# Minibinder replacements against a PemK/MazF family toxin

The target is a type II toxin-antitoxin system PemK/MazF family toxin from a Deltaproteobacteria bacterium.

Target sequence: MPVGVPRRWHVYVVDREPRVGTKPGKQRPCLAIQPVEFGEAGLRSTVVLPTTTRLVRGEAFPLRVRVPAGVCRLAKDSDILIDQILARDNDLFRKDLGILPEGLQQEVRSALTEFLDLA

Starting binder: QFTRRERRRLRRLAPVALRLLRSLLPRVTDPELAAQVRAVLNDPDATPSRIFAVHQKVTAENMEAEDREAQQ

Computed backbone of the complex, before any changes:
């Protein structure tokens, strides 16, 4: 089932590129940070932040935000990679894993603001 | 050249990047990249620019390695 237009603050399973071979494993959970109205108006790509399960110890703000296992159906603790902003074609979004809790949305907001000097 | 505000931010953020590099070093598989990480971690005069450049390379390698393991 296609996910439709990706919605901000939802975590999705996103392909890295259009499938060309038969090899799995080029997918990763990504947090959509683009307001949905752009996709609803016809923009065909969505800005995301990828996640990794390759965790770090200690304070990582603003470069990472920790998401505990179980949040957004994530099987493992994960870090959202604040400095790895990228756009992906909407057709690459495979599965909606759910909305990031408000407290974590605020942490991501704060990290992006600090990293991108938006305040 | 950097403004005063920009220098302050770089000085604040560079220690974060160094902490990330220390945590990630055991997972770095390319020996040349691992040497670059150790060089930065052991150099008290490493510039923020050099630190962030190495961090970016390590982040990319970690994501690629994670993707390869998921394919297996």
């Amino acid at each position: 089932m296609p996910v439709g237009v990706p919605r901000r603050w939802h975590v999705y399973v996103v392909d890295r590129e259009p499938r060309v071979g038969t090899k799995p494993g080029k997918q990763r959970p990504c947090l959509a940070i683009q307001p949905v109205e752009f996709g609803e108006a016809g923009l065909r790509s969505t800005v995301v932040l990828p996640t990794t399960t390759r965790l770090v110890r200690g304070e990582a703000f603003p470069l990472r935000v920790r998401v505990p296992a179980g949040v957004c159906r994530l099987a493992k603790d994960s870090d959202i990679l604040i400095d790895q902003i990228l756009a992906r074609d909407n057709d690459l979004f495979r599965k909606d894993l759910g909305i990031l809790p408000e407290g974590l949305q605020q942490e991501v907001r704060s990290a992006l603001t600090e990293f991108l000097d938006l305040a | 050249q950097f403004t005063r505000r920009e220098r302050r931010r770089l000085r604040r953020l560079a220690p974060v990047a160094l902490r990330l590099l220390r945590s990630l070093l055991p997972r770095v598989t390319d020996p040349e990249l691992a040497a670059q990480v150790r060089a930065v971690l052991n150099d008290p005069d490493a510039t923020p620019s050099r630190i962030f450049a190495v961090h970016q390379k390590v982040t990319a390698e970690n994501m690629e390695a994670e993707d390869r393991e998921a394919q297996q």

Every structure and binding outcome here comes from computation, not measurement.

## Around the target's Arg28 and Thr52 to Arg57

The first design changes the binder's glutamate 66 to glycine. Glu66 forms a salt bridge with target Arg28, hydrogen-bonds to Thr52 and Thr53, and rests against Arg54. Following this replacement, predicted binding is far worse than for the starting baseline. The model cannot place the variant reliably. Losing the carboxylate is a likely cause, and glycine may also loosen the helix.

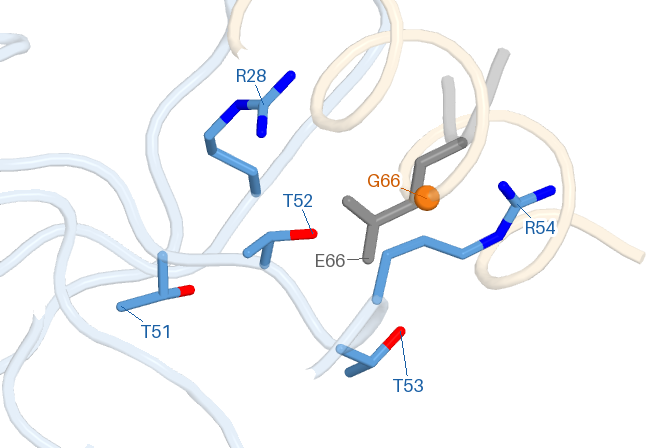
Glutamate 66 to glycine near target Arg28 and Thr51 to Arg54, with the old side chain gray, the new residue orange and target residues blue. Only one of the repeated predictions is pictured each time, with dashes for its possible hydrogen bonds; only those that persist from model to model count as bonds in the text.

Next, serine 23 goes to tyrosine. Ser23 touches target Val56 and hydrogen-bonds to the Arg57 backbone. Given this replacement, the variant is expected to fall short of the baseline. Tyr23 leans on both residues but loses the hydrogen bond, which probably matters more than the added bulk.

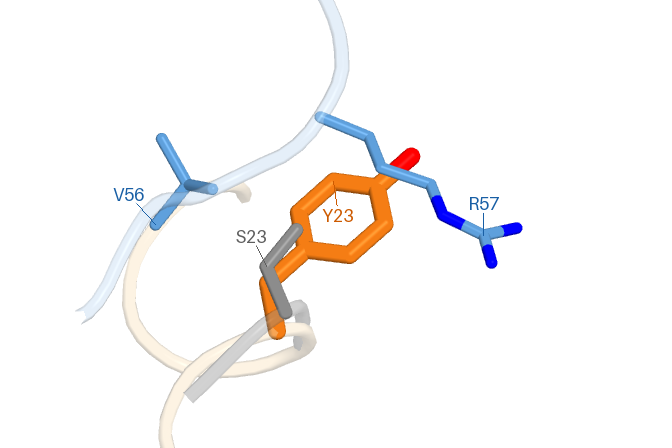
Serine 23 to tyrosine, beside target Val56 and Arg57.

## From the target's Asp117 across to Arg54 and Leu81

Arginine 5 to histidine alters a helix 1 residue that forms a salt bridge with target Asp117. For this variant, predicted affinity improves, and His5 joins the baseline. The ring both hydrogen-bonds to Asp117 and lies against it, so a compact polar contact may suit this spot better than a long, flexible one.

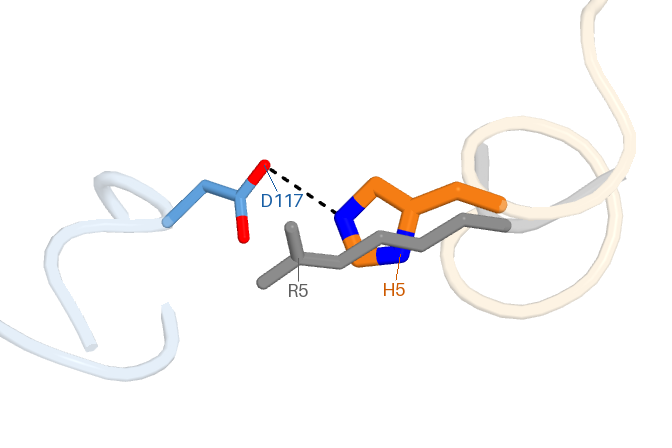
Arginine 5 to histidine, beside target Asp117.

Arginine 27 to isoleucine replaces a side chain that touches target Arg54, bringing two positive charges together. The binder with Ile27 is a comparable hit in the model, so the baseline stays. Isoleucine keeps the contact without the like charge, but binder Glu66 stops resting on Arg54, possibly cancelling any benefit.

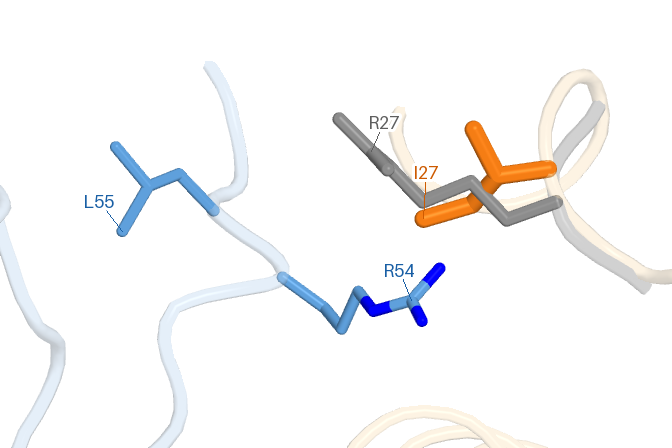
Arginine 27 to isoleucine, near target Arg54 and Leu55.

In helix 3, methionine 63 goes to phenylalanine. Met63 nestles among target Arg28, Pro50 and Leu81, and its backbone hydrogen-bonds to Arg28. Once Phe63 is in the sequence, computed affinity is lower. The ring keeps those contacts and reaches target Gln84. Binder His55 gains a hydrogen bond to target Asp83, while binder Glu66 loses its packing against target Arg54. A rigid ring may fit less comfortably than flexible methionine, despite the added contacts.

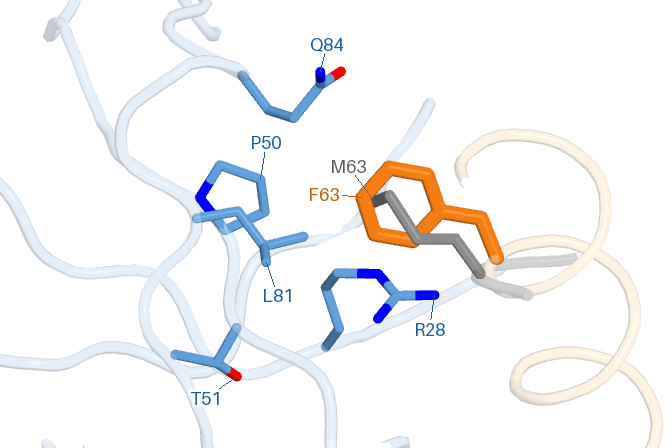
Methionine 63 to phenylalanine, among target Arg28, Pro50, Leu81 and Gln84.

## The binder's first two helices

Glutamate 32 to aspartate shortens a helix 2 residue with no lasting target contact. In the model, this variant behaves like the baseline, and it is not kept. Asp32 does not engage the target either, which presumably explains the tie.

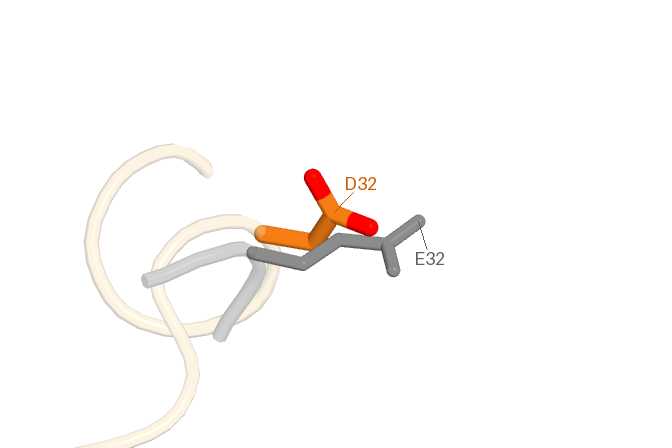
Glutamate 32 to aspartate, with no target residue close enough to show.

Leucine 20 to isoleucine reshapes a helix 1 side chain lying against target Val56, Ala60 and Leu63. Following this replacement, the target is predicted to be bound better, and Ile20 enters the baseline. Its partners are the same, so the contacts alone do not explain the gain. Isoleucine's branching may fit this hydrophobic patch more closely.

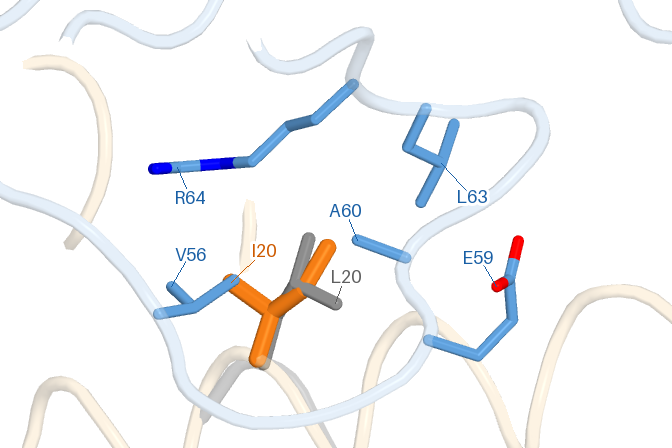
Leucine 20 to isoleucine, near target Val56, Ala60, Leu63 and Arg64.

Arginine 27 to lysine revisits the positive residue resting against target Arg54. Given this replacement, the variant is expected to equal the baseline, which keeps Arg27. Lys27 only grazes target Arg54 and Leu55. Together with the isoleucine result, this suggests that position 27 contributes little.

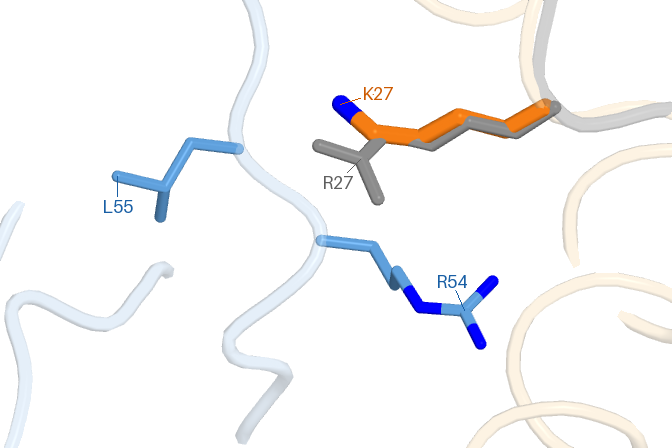
Arginine 27 to lysine, near target Arg54 and Leu55.

## Around the target's Pro62, Asp83 and C-terminal end

Leucine 13 to glutamine changes a residue that sits against target Pro62. For this variant, predicted affinity declines sharply. Gln13 still touches Pro62 and adds a hydrogen bond to target Glu114, but binder Arg9 loses one to the backbone of target Phe115. The new bond apparently cannot pay for putting a polar amide in a hydrophobic spot.

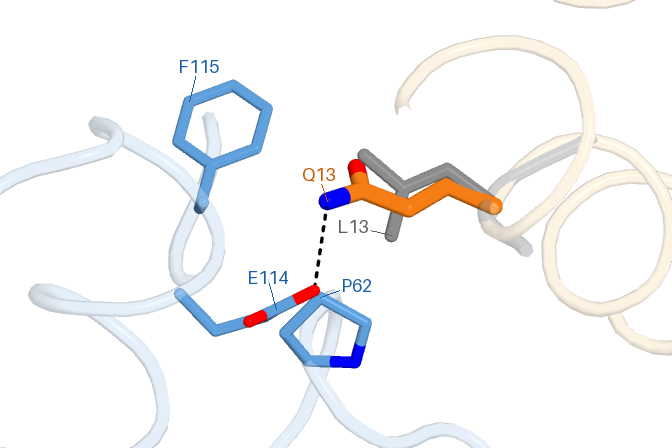
Leucine 13 to glutamine, near target Pro62, Glu114 and Phe115.

Histidine 55 to lysine involves a helix 3 residue that only brushes target Leu63 and Asp83. The binder with Lys55 is predicted to be a comparable hit, and the baseline is unchanged. Lysine settles against Leu63 and forms a salt bridge with Asp83. The cost of ordering and desolvating it may absorb the gain.

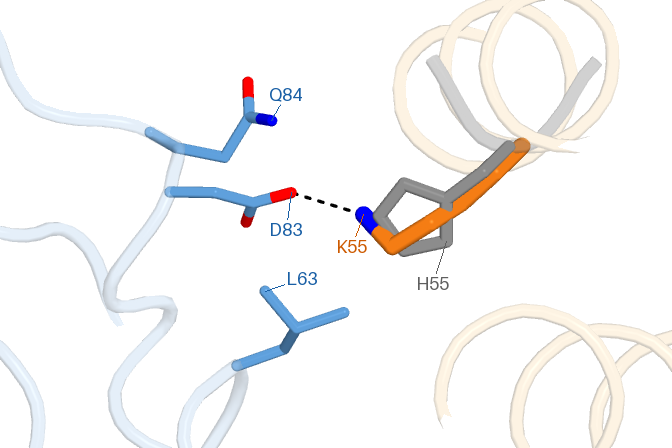
Histidine 55 to lysine, near target Leu63, Asp83 and Gln84.

Arginine 9 to glutamate reverses a charge. Arg9 lies against target Asp117 in a salt bridge and hydrogen-bonds to the Glu114 and Phe115 backbones. Once Glu9 is in place, affinity is expected to be lower. Those bonds disappear, and the new carboxylate sits beside Asp117, probably repelling it. Binder Arg12 gains packing against target Glu114, evidently too little to compensate.

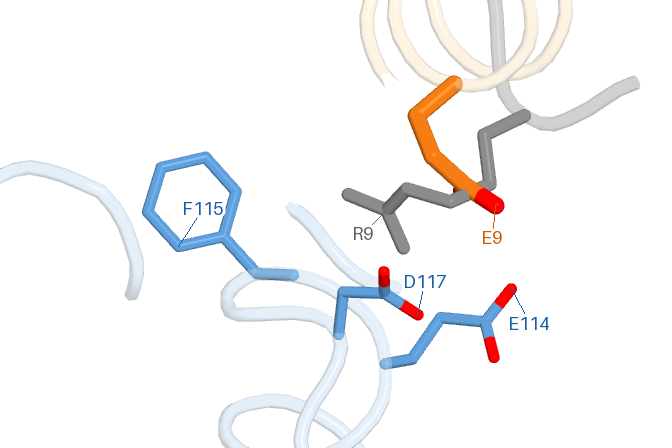
Arginine 9 to glutamate, near target Glu114, Phe115 and Asp117.

Valine 16 to methionine lengthens a side chain tucked against target Ala60, Phe61 and Leu63. This variant is modelled as a weaker binder than the baseline. Met16 touches target Glu59 and Ala60 and gives up Phe61 and Leu63, suggesting that it is too long for valine's niche.

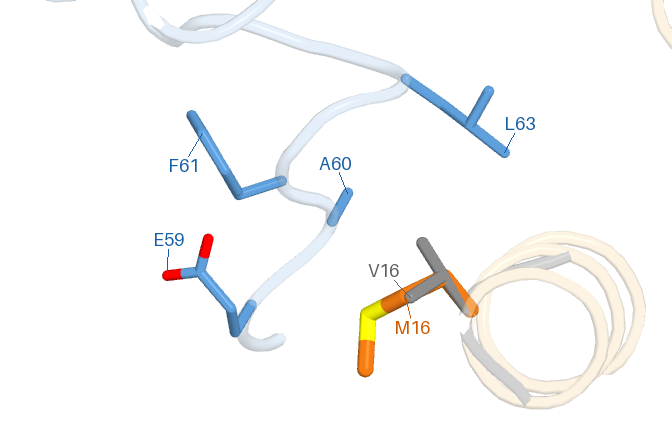
Valine 16 to methionine, near target Glu59, Ala60, Phe61 and Leu63.

## The target's Arg28, Thr52 and Thr53

Glutamate 66 to tyrosine replaces the residue that pairs with target Arg28 and hydrogen-bonds to Thr52 and Thr53. Following this replacement, predicted binding is far worse than the baseline's. Tyr66 lies against all three and target Pro29 but makes none of those polar bonds, although binder Asn62 picks up one to Thr52. Filling the space seems no substitute for the carboxylate.

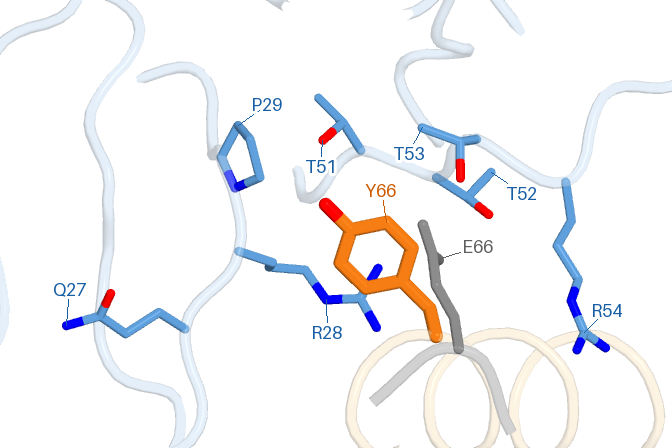
Glutamate 66 to tyrosine, near target Arg28, Pro29, Thr52 and Thr53.

## The N-terminal turns of binder helix 1

Leucine 13 to serine returns to the side chain against target Pro62. Given this replacement, the variant is expected to fall far short of the baseline. Ser13 hardly reaches Pro62, binder His5 lets go of target Asp117, and binder Arg9 loses its bond to the target's Glu114 backbone. Hydrophobic bulk here probably helps seat this end of the helix.

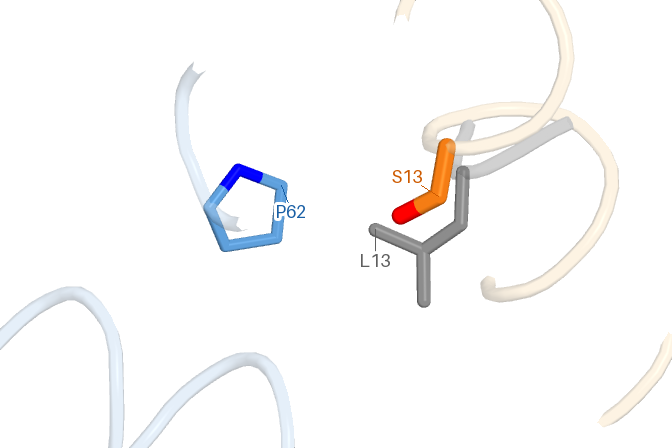
Leucine 13 to serine, beside target Pro62.

The next design combines arginine 9 to histidine with leucine 13 to isoleucine. Arg9 engages target Asp117 and the Glu114 and Phe115 backbones, while Leu13 meets target Pro62. For this variant, computed affinity improves, and both replacements join the baseline. His9 loses the salt bridge but still touches Asp117 and keeps both backbone bonds. Ile13 reaches target Leu63 as well as Pro62. Broader hydrophobic contact may help, but neither replacement is tested alone, so neither can take the credit.

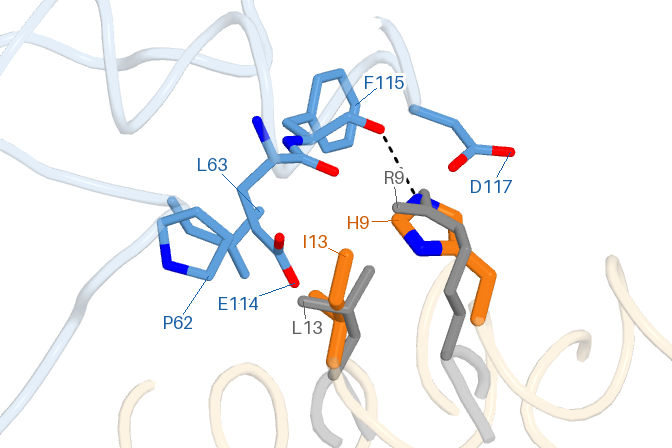
Arginine 9 to histidine and leucine 13 to isoleucine, near target Pro62, Leu63, Glu114, Phe115 and Asp117.

Histidine 9 to tyrosine comes with alanine 65 to aspartate in helix 3. His9 touches target Asp117 and bonds to the Glu114 and Phe115 backbones, while Ala65 skims target Arg54. The binder with both is predicted to be a weaker hit. Tyr9 adds packing against Phe115 but loses the Glu114 bond, and Asp65 still only skims Arg54. Binder His5 no longer lies against Asp117, while binder Met63 reaches target Gln84. The larger ring may disturb its neighbors, though the two effects cannot be separated.

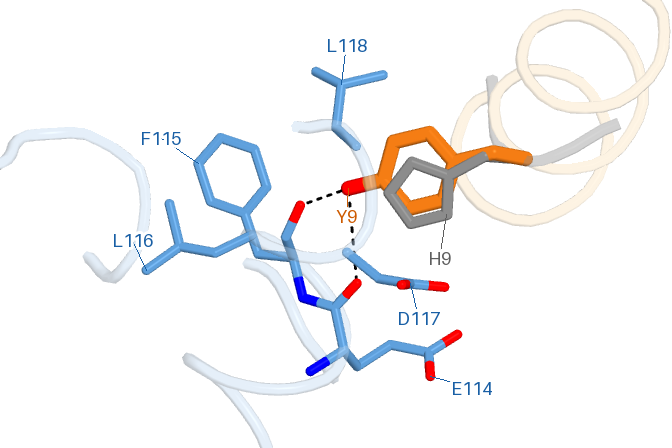
Histidine 9 to tyrosine, near target Glu114, Phe115 and Asp117.

Arginine 4 to proline changes a residue with no persistent target contact. Once Pro4 is in the sequence, predicted affinity is essentially unchanged, and the baseline keeps Arg4. Pro4 also stays off the target, though binder Ile13 gains contact with target Phe115. Proline is probably tolerated because it sits near the start of the helix.

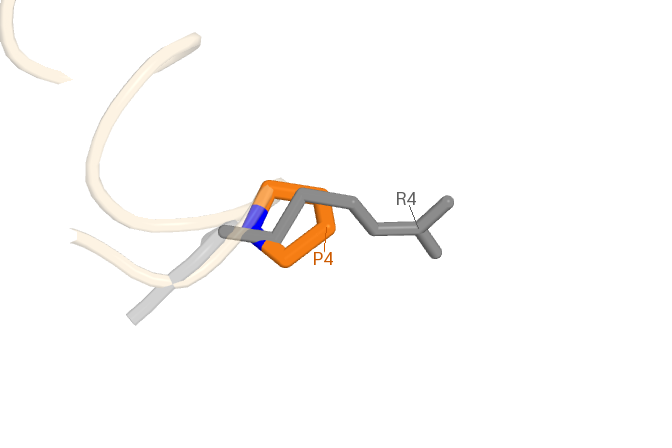
Arginine 4 to proline, with no target residue close enough to show.

## Binder helix 3 beside the target's Arg28

Glutamate 66 to alanine trims the side chain that bonds to target Arg28, Thr52 and Thr53. In the model, this variant behaves as a much weaker binder. Ala66 makes only glancing contact with target Thr52 to Arg54, and binder Met63 loses its backbone bond to Arg28. New bonds from binder Asn62 to Thr52 and the Arg54 backbone do not compensate. Since alanine favors helices, the missing carboxylate is the likeliest explanation for all three results here.

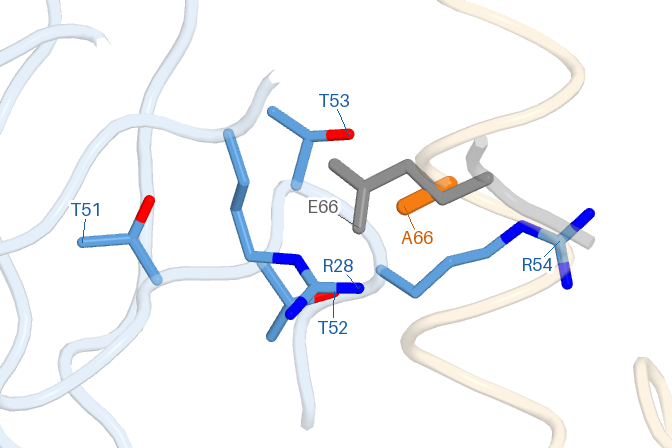
Glutamate 66 to alanine, near target Arg28 and Thr51 to Arg54.

## The interface as a whole

The best design carries His5, His9, Ile13 and Ile20. It is predicted to bind far better than the starting design, with a confidently modelled interface.

Final binder: QFTRHERRHLRRIAPVALRILRSLLPRVTDPELAAQVRAVLNDPDATPSRIFAVHQKVTAENMEAEDREAQQ

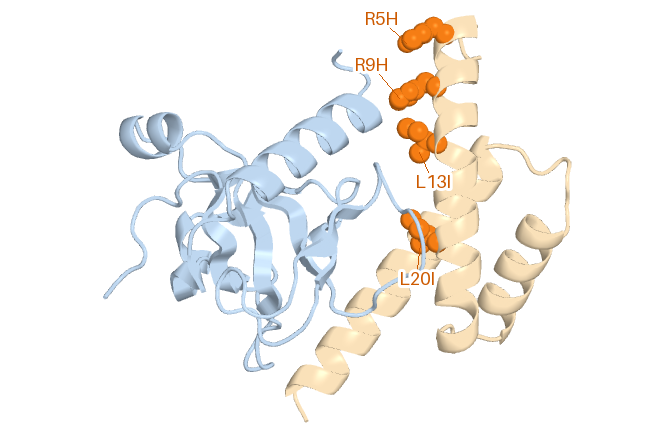
The final complex, with the target pale blue, the binder pale orange and side chains that differ from the start as orange spheres.

On binder helix 3, the predictions strongly favor glutamate at 66, facing target Arg28, Thr52 and Thr53, and prefer flexible methionine to phenylalanine at 63.

On helix 1, they favor branched hydrophobic residues (Ile13, Val16 and Ile20) along the target's Val56 to Leu63 loop, with a small hydrogen-bonding serine at 23. Toward target Glu114 to Asp117, they favor hydrogen-bond donors: histidine at 5 and, at least alongside Ile13, at 9.

They argue against removing the carboxylate at 66, making 13 polar, putting an acid at 9, or enlarging 16 or 23. The replacements tried at binder positions 4, 27, 32 and 55 make little predicted difference, even where one adds a salt bridge.